Student: The target is an Erysipelotrichaceae phosphotransferase system EIIB type 2/3 domain protein: MKKIILLCIHGMSAHLIAQKLQEALPETEIISMGIEQLAINDEISQILLAPQIRYCENELKNTYPNILIQVISMDNYASMDVMGIIEECKI

The starting antibody Fv is: VH: QVQLVQSGAELKKPGASVKLSCKASGYTFERYLMSWVKQATGQGLEWIGEILLRIDFIYYNEKFKGRATLTADKSTSTAYMELRSLRSEDSAVYFCARSKSGIYLDIWGTGTTVTVSS VL: DIQMTQSPSSLSASVGDRVTITCKASDHVLIDLAWYQQKPGQAPRLLISGGEILHTGVPSRFSGSGTGKDYTLTISSLQPEDFATYYCQQSFDAPETFGGGTKVEIK

Backbone model:
Amino acid sequence: MKKIILLCIHGMSAHLIAQKLQEALPETEIISMGIEQLAINDEISQILLAPQIRYCENELKNTYPNILIQVISMDNYASMDVMGIIEECKI
Amino acid sequence: QVQLVQSGAELKKPGASVKLSCKASGYTFERYLMSWVKQATGQGLEWIGEILLRIDFIYYNEKFKGRATLTADKSTSTAYMELRSLRSEDSAVYFCARSKSGIYLDIWGTGTTVTVSS
Amino acid sequence: DIQMTQSPSSLSASVGDRVTITCKASDHVLIDLAWYQQKPGQAPRLLISGGEILHTGVPSRFSGSGTGKDYTLTISSLQPEDFATYYCQQSFDAPETFGGGTKVEIK
């Protein structure tokens, strides 16, 4: 089963987006968590970054070079465009 | 109980620096973010920046970038904010406040009054 | 930066009144909005997170609602301890920004 982390820093919006993504991707496990709680294991295939933490993209890519790390665009995130997020982040 | 205790009032002259402290207790310090907020007399609240203690990442409000420095000492559970090249408009109460993903500024420090006068 | 416009800037009310305070964001903040109460000489206190979630220990007469750009804090029956200044805050995009505040005064 594919596991994807939606990583955030503030607020409830990431939980809401993760819930919407999970409804659209029933065979994929979508896990939202704060960057202060980030835990990576061999089961994680991809990390999606909420736009609020886009500043961490390069540091995270350097720390986890074997994991696909994608920033969700502000436009898709703010509009809750689940299909746009899926296409944009190559899920 | 969860507390943030801040250092005492500071009286400074223009051009000086000040370093404020914020001692945390009652929780695991590095599992939260620490934010700093300015409140000038008769003004609202202005966010200075935050430090993500787990990864030592710091984000500054552009308004304070270059003058403010956020640091922390994890062994003493103490956050610090240094503000350099003080001006009269830096006279304010400065708060530290804790946050966690999904929880905004849930615990606030007692505040430190900084007065900058010639 | 996302600007938060809070209204009214002040209001006068009596104990028992229903009070409504609004906060409008210049861009969508997708429920990443909090409300704080501040009394003179004190630090702010978190009331509402996620636009509508009551923080632990906050009386149920406080409620939040809204989505997108428009959010409301309501006090259903004002109590003597509720005379304070109220601030909204967005945490959707850095820098985090606060509304200008609403001072609730005794009539």

Where do they meet?

Tutor: Around the target's Ile9–His10–Gly11 loop, flanked by Ile35, Glu36 and helices carrying Met12, Tyr55 and Tyr77. Numbering is sequential along each chain, and residues without a chain label are the target's. All structures and binding effects here are computed and would need experimental testing.

Student: Take asparagine in place of light-chain Phe92, which contacts Met74, Tyr77 and Ala78, and isoleucine in place of light-chain Glu96, which hydrogen-bonds to His10.

Tutor: Predicted affinity falls, so the starting design remains the parent. No reliable binding arrangement emerges, but asparagine probably covers that hydrophobic patch poorly.

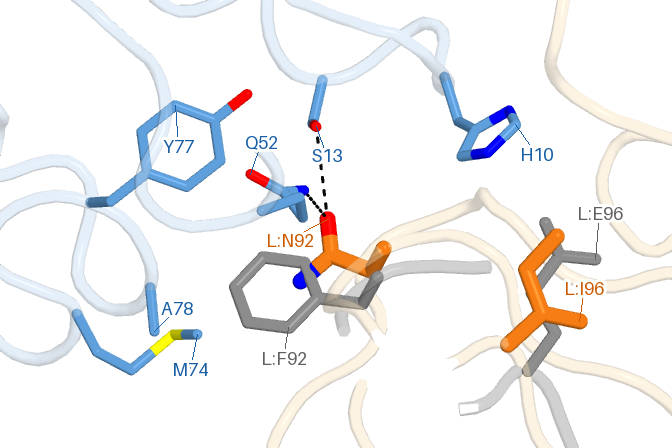
Light-chain Phe92 to asparagine and Glu96 to isoleucine near His10 and Tyr77, with old side chains gray, new ones orange and target residues blue. Here and below, any dashes link polar atoms that lie close in one sampled model; some don't hold up in repeat predictions, and the text doesn't count them.

Student: What about heavy-chain phenylalanine in place of Leu52, leucine in place of Ile55 and arginine in place of Tyr59? The first two originals touch Ile35, the third Tyr55.

Tutor: That is predicted to be neutral, and the parent stays. Both hydrophobic replacements still reach Ile35 and arginine hydrogen-bonds to Tyr55, apparently an even trade.

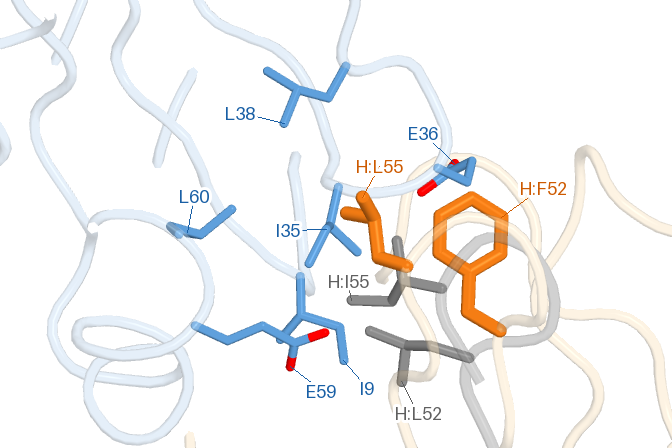
Heavy-chain Leu52 to phenylalanine and Ile55 to leucine beside Ile35.

Student: And heavy-chain lysine in place of Ile58, which makes no lasting contact, with threonine in place of Ser101, whose backbone bonds to Glu36?

Tutor: The modelled interaction gets stronger, making this the parent. Threonine packs against Cys8, Ile9, His10 and Gly34 and adds hydrogen bonds to Glu36 and the His10 backbone. Its extra methyl plausibly improves the fit, though the lysine, still without steady contact, could contribute indirectly.

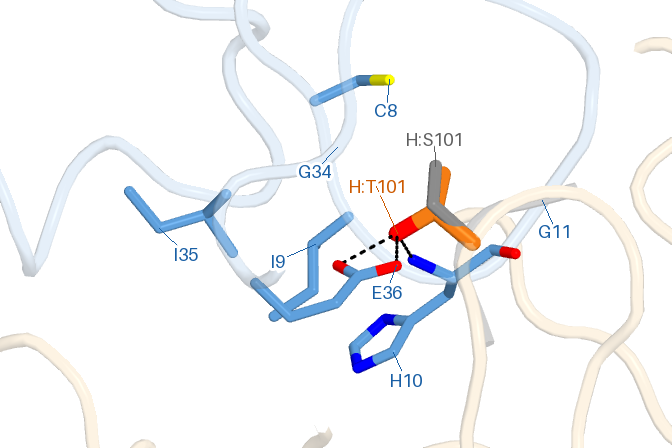
Heavy-chain Ser101 to threonine among Cys8, His10 and Glu36.

Student: Suppose we put isoleucine in place of heavy-chain Leu33, phenylalanine in place of heavy-chain Gly102 and isoleucine in place of light-chain Ala94. The leucine contacts Ile9 and Glu36, the glycine bonds to the His10–Gly11 backbone, and the alanine has no steady partner.

Tutor: Predicted affinity holds level; the parent stays. The ring reaches Gly11 and Met12, but the backbone bonds go and both isoleucines merely graze the target, so gains may cancel losses.

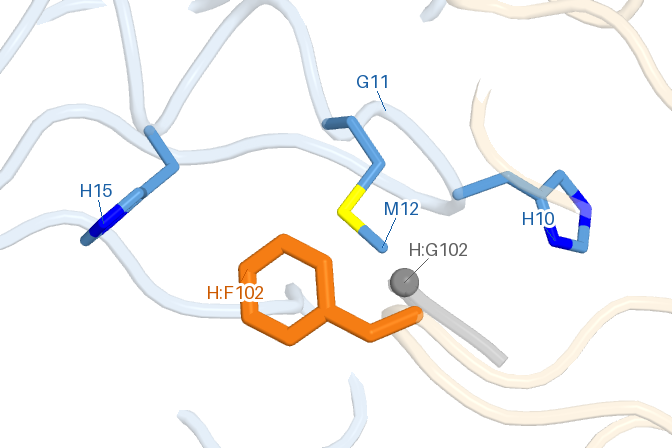
Heavy-chain Gly102 to phenylalanine near Gly11 and Met12.

Student: How about heavy-chain valine in place of Leu33, and phenylalanine in place of Tyr59, which rests on Tyr55?

Tutor: This mutant is expected to be a weaker binder and is dropped. Phenylalanine keeps Tyr55 and adds Ile9, but valine seems too short to reach Ile9 or Glu36, and heavy-chain Thr101 loses contacts.

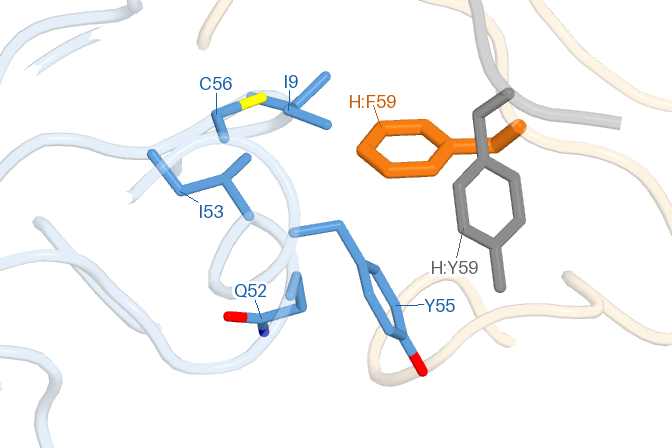
Heavy-chain Tyr59 to phenylalanine beside Ile9 and Tyr55.

Student: Consider phenylalanine in place of heavy-chain Tyr32, heavy-chain Tyr104 and light-chain Ile31. They brush Glu36, touch His10 and touch Leu16, respectively.

Tutor: Predicted affinity falls sharply, so the parent stands. Without a dependable model of the complex, lost hydroxyls can't be separated from added bulk.

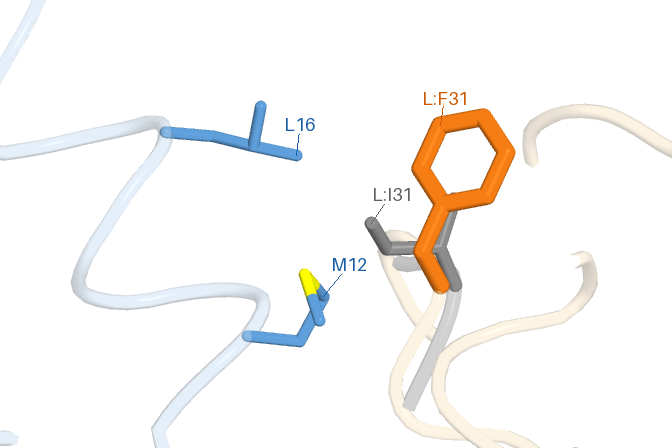
Light-chain Ile31 to phenylalanine near Met12 and Leu16.

Student: What of serine in place of heavy-chain Arg31, whose backbone bonds to Gln37, again with phenylalanine in place of heavy-chain Gly102 and isoleucine in place of light-chain Ala94?

Tutor: The predicted effect is neutral, leaving the parent unchanged. The ring contacts Gly11, Met12 and His15, and isoleucine meets Gln52. Losing the Gln37 bond and some heavy-chain Thr101 contacts may offset that.

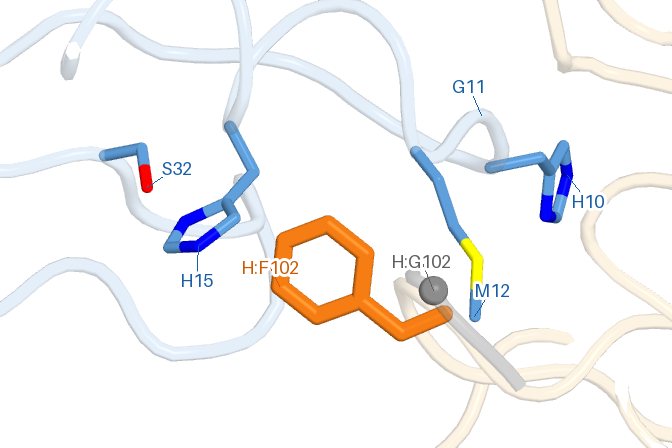
Heavy-chain Gly102 to phenylalanine near Met12 and His15.

Student: And heavy-chain phenylalanine in place of Gly102, with glycine in place of Tyr104, the neighbour of the target's His10?

Tutor: Again predicted affinity holds steady, and we keep the parent. The ring reaches Cys8, Met12, Ser32 and Met33, perhaps compensating for the lost tyrosine contact.

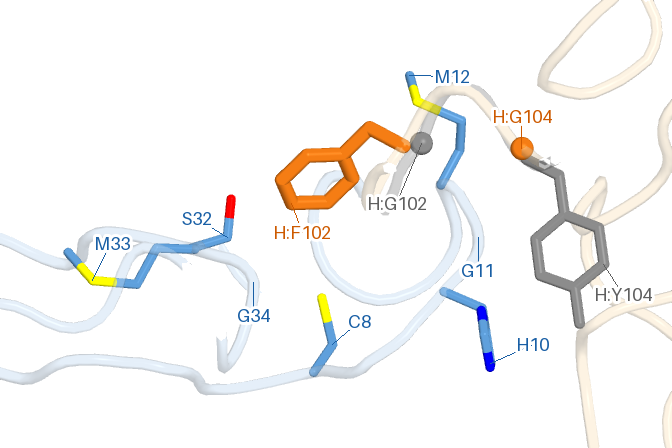
Heavy-chain Gly102 to phenylalanine and Tyr104 to glycine around Cys8, His10 and Met33.

Student: Take isoleucine in place of heavy-chain Leu52, which touches Ile35, and leucine in place of light-chain Glu96, which hydrogen-bonds to His10.

Tutor: Predicted affinity rises, and this becomes the parent. Isoleucine contacts both Ile9 and Ile35, while leucine lies against His10 without the hydrogen bond. Nonpolar packing may suit these spots, though neither substitution is tested alone.

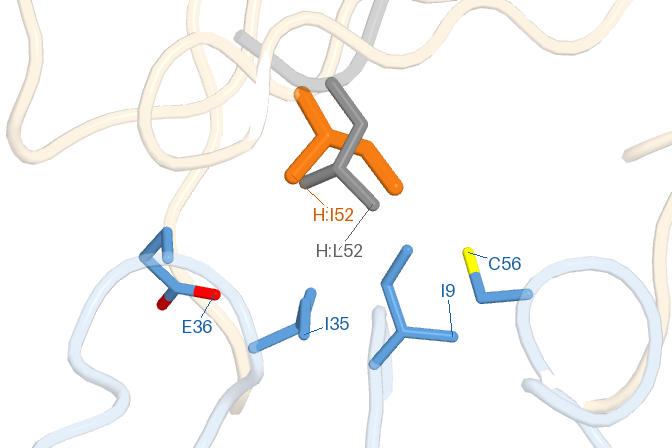
Heavy-chain Leu52 to isoleucine beside Ile9 and Ile35.

Student: What about heavy-chain tyrosine in place of Arg31, now skimming Glu36 and Gln37, and glycine in place of Ile55, which packs against Ile35?

Tutor: The modelled interaction gets weaker, so neither is kept. Tyrosine only brushes Glu36, and glycine gives up Ile35, which probably favors a sizeable hydrophobic partner there.

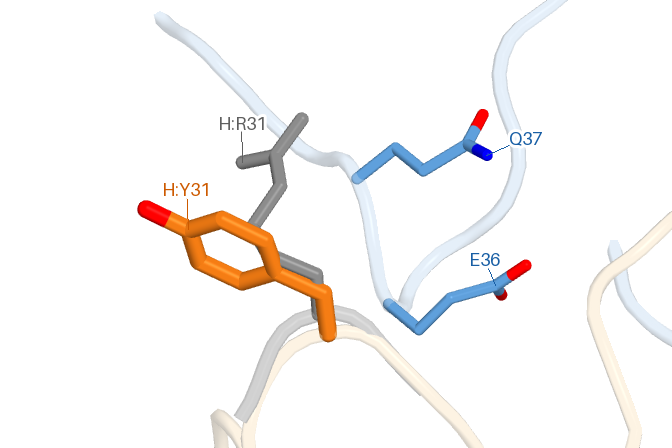
Heavy-chain Arg31 to tyrosine near Glu36 and Gln37.

Student: Both heavy-chain Tyr104 and light-chain Leu96 contact His10. What happens with lysine in place of the first and isoleucine in place of the second?

Tutor: Predicted affinity is much lower; the parent stays. Both still touch His10, and lysine bonds to its backbone, but heavy-chain Thr101 and Gly102 lose their bonds to the His10–Gly11 backbone. A poorly accommodated charge could be responsible, though isoleucine here also appeared in an earlier unfavorable mutant.

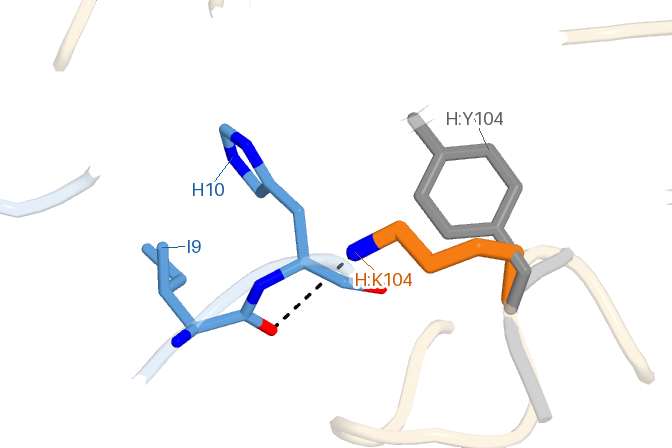
Heavy-chain Tyr104 to lysine beside Ile9 and His10.

Student: Consider aspartate in place of heavy-chain Glu50, which hydrogen-bonds to His10 and Tyr55, and serine in place of light-chain Asp93, now grazing Gln52 and Met74.

Tutor: The pair is predicted to be deleterious and is discarded. Aspartate keeps the His10 bond but seems too short to reach Tyr55 too. Serine finds no steady partner.

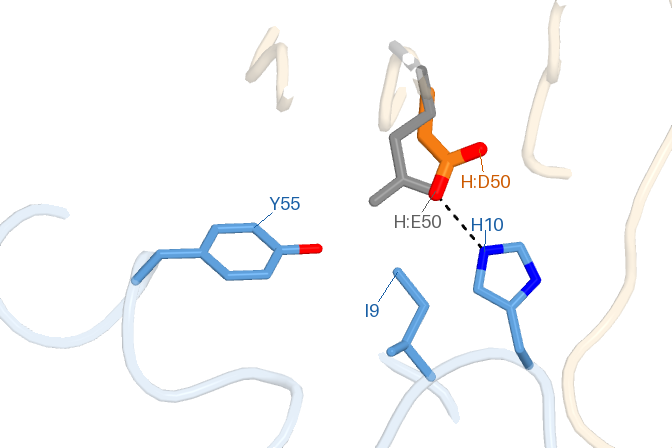
Heavy-chain Glu50 to aspartate near His10 and Tyr55.

Student: And methionine in place of heavy-chain Ile52, which contacts Ile9 and Ile35, with glutamate in place of light-chain Asp93?

Tutor: We keep the parent, since this is expected to be a far weaker binder. The predicted arrangement is too uncertain for contacts to explain why.

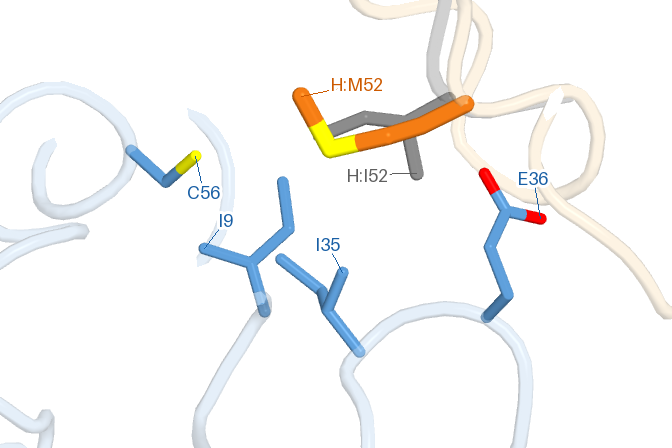
Heavy-chain Ile52 to methionine near Ile9 and Ile35.

Student: Suppose we put glycine in place of heavy-chain Thr101, alanine in place of heavy-chain Gly102 and aspartate in place of light-chain Ser91. All three originals hydrogen-bond to the backbone at His10 or Gly11.

Tutor: The modelled interaction gets much weaker, and the parent stands. Glycine retains only the backbone bond to Glu36, and alanine trades its bonds for Met12 contact. Aspartate bonds to His10 and Gly11, but that apparently can't offset the losses, and its charge may be costly to bury.

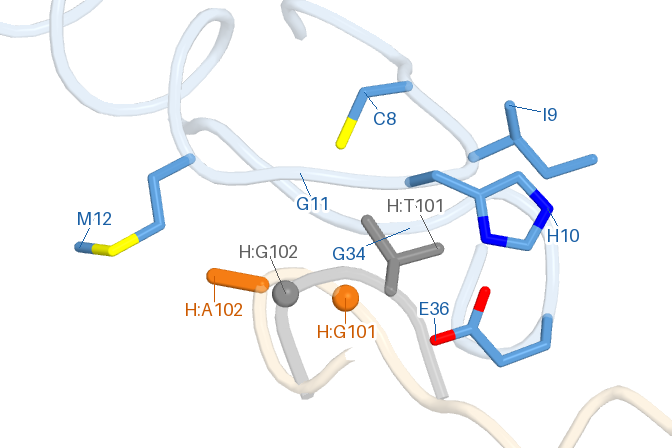
Heavy-chain Thr101 to glycine and Gly102 to alanine near His10, Met12 and Glu36.

Student: What of phenylalanine in place of both heavy-chain Ile55 and Gly102, with isoleucine in place of light-chain Ala94? They currently touch Ile35, bond to the His10–Gly11 backbone and graze His10 and Tyr55, respectively.

Tutor: Predicted affinity is higher, so all three are kept. Heavy-chain Phe55 covers Ile35, heavy-chain Phe102 contacts Cys8, Gly11, Met12, His15 and Met33, and light-chain Ile94 meets Tyr55. The latter two appeared together in neutral mutants, so the gain may depend on heavy-chain Phe55 or the changed parent.

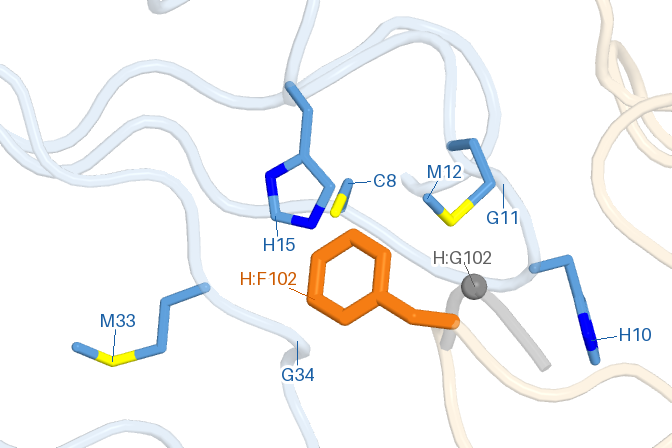
Heavy-chain Gly102 to phenylalanine among Cys8, Met12, His15 and Met33.

Student: Which design is best overall?

Tutor: That last one, with a confidently modelled interface and far higher predicted affinity than the start: VH: QVQLVQSGAELKKPGASVKLSCKASGYTFERYLMSWVKQATGQGLEWIGEIILRFDFKYYNEKFKGRATLTADKSTSTAYMELRSLRSEDSAVYFCARSKTFIYLDIWGTGTTVTVSS VL: DIQMTQSPSSLSASVGDRVTITCKASDHVLIDLAWYQQKPGQAPRLLISGGEILHTGVPSRFSGSGTGKDYTLTISSLQPEDFATYYCQQSFDIPLTFGGGTKVEIK

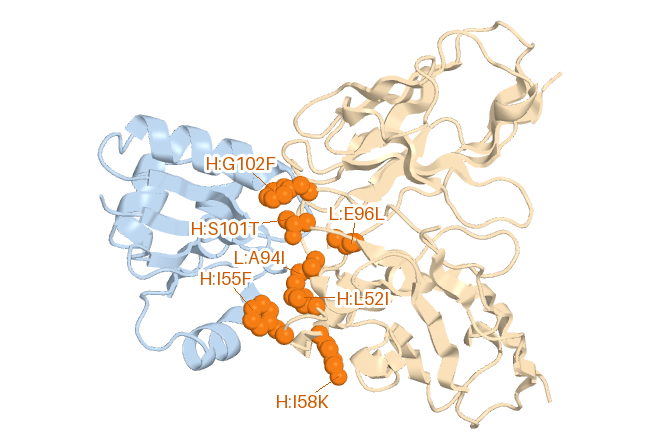
The final complex, target pale blue and binder pale orange, with side chains differing from the start as orange spheres.

Student: So what does this target want?

Tutor: The predictions favor hydrogen bonds at the centre, surrounded by hydrophobic packing. Heavy-chain Thr101 fits against the His10 loop and bonds to Glu36, heavy-chain Glu50 bridges His10 and Tyr55, and light-chain Asp32 bonds to Met12 and Ser13.

Around them, the models favor heavy-chain Leu33, Ile52 and Phe55 over Ile9 and Ile35, light-chain Leu96 against His10, and light-chain Phe92 on the Met74–Tyr77–Ala78 patch. Heavy-chain Phe102 and light-chain Ile94 extend the coverage in the right combination.

They argue against shortening heavy-chain positions 33, 50, 55 or 101, or adding charge beside His10, although each warning comes from mutants with several substitutions.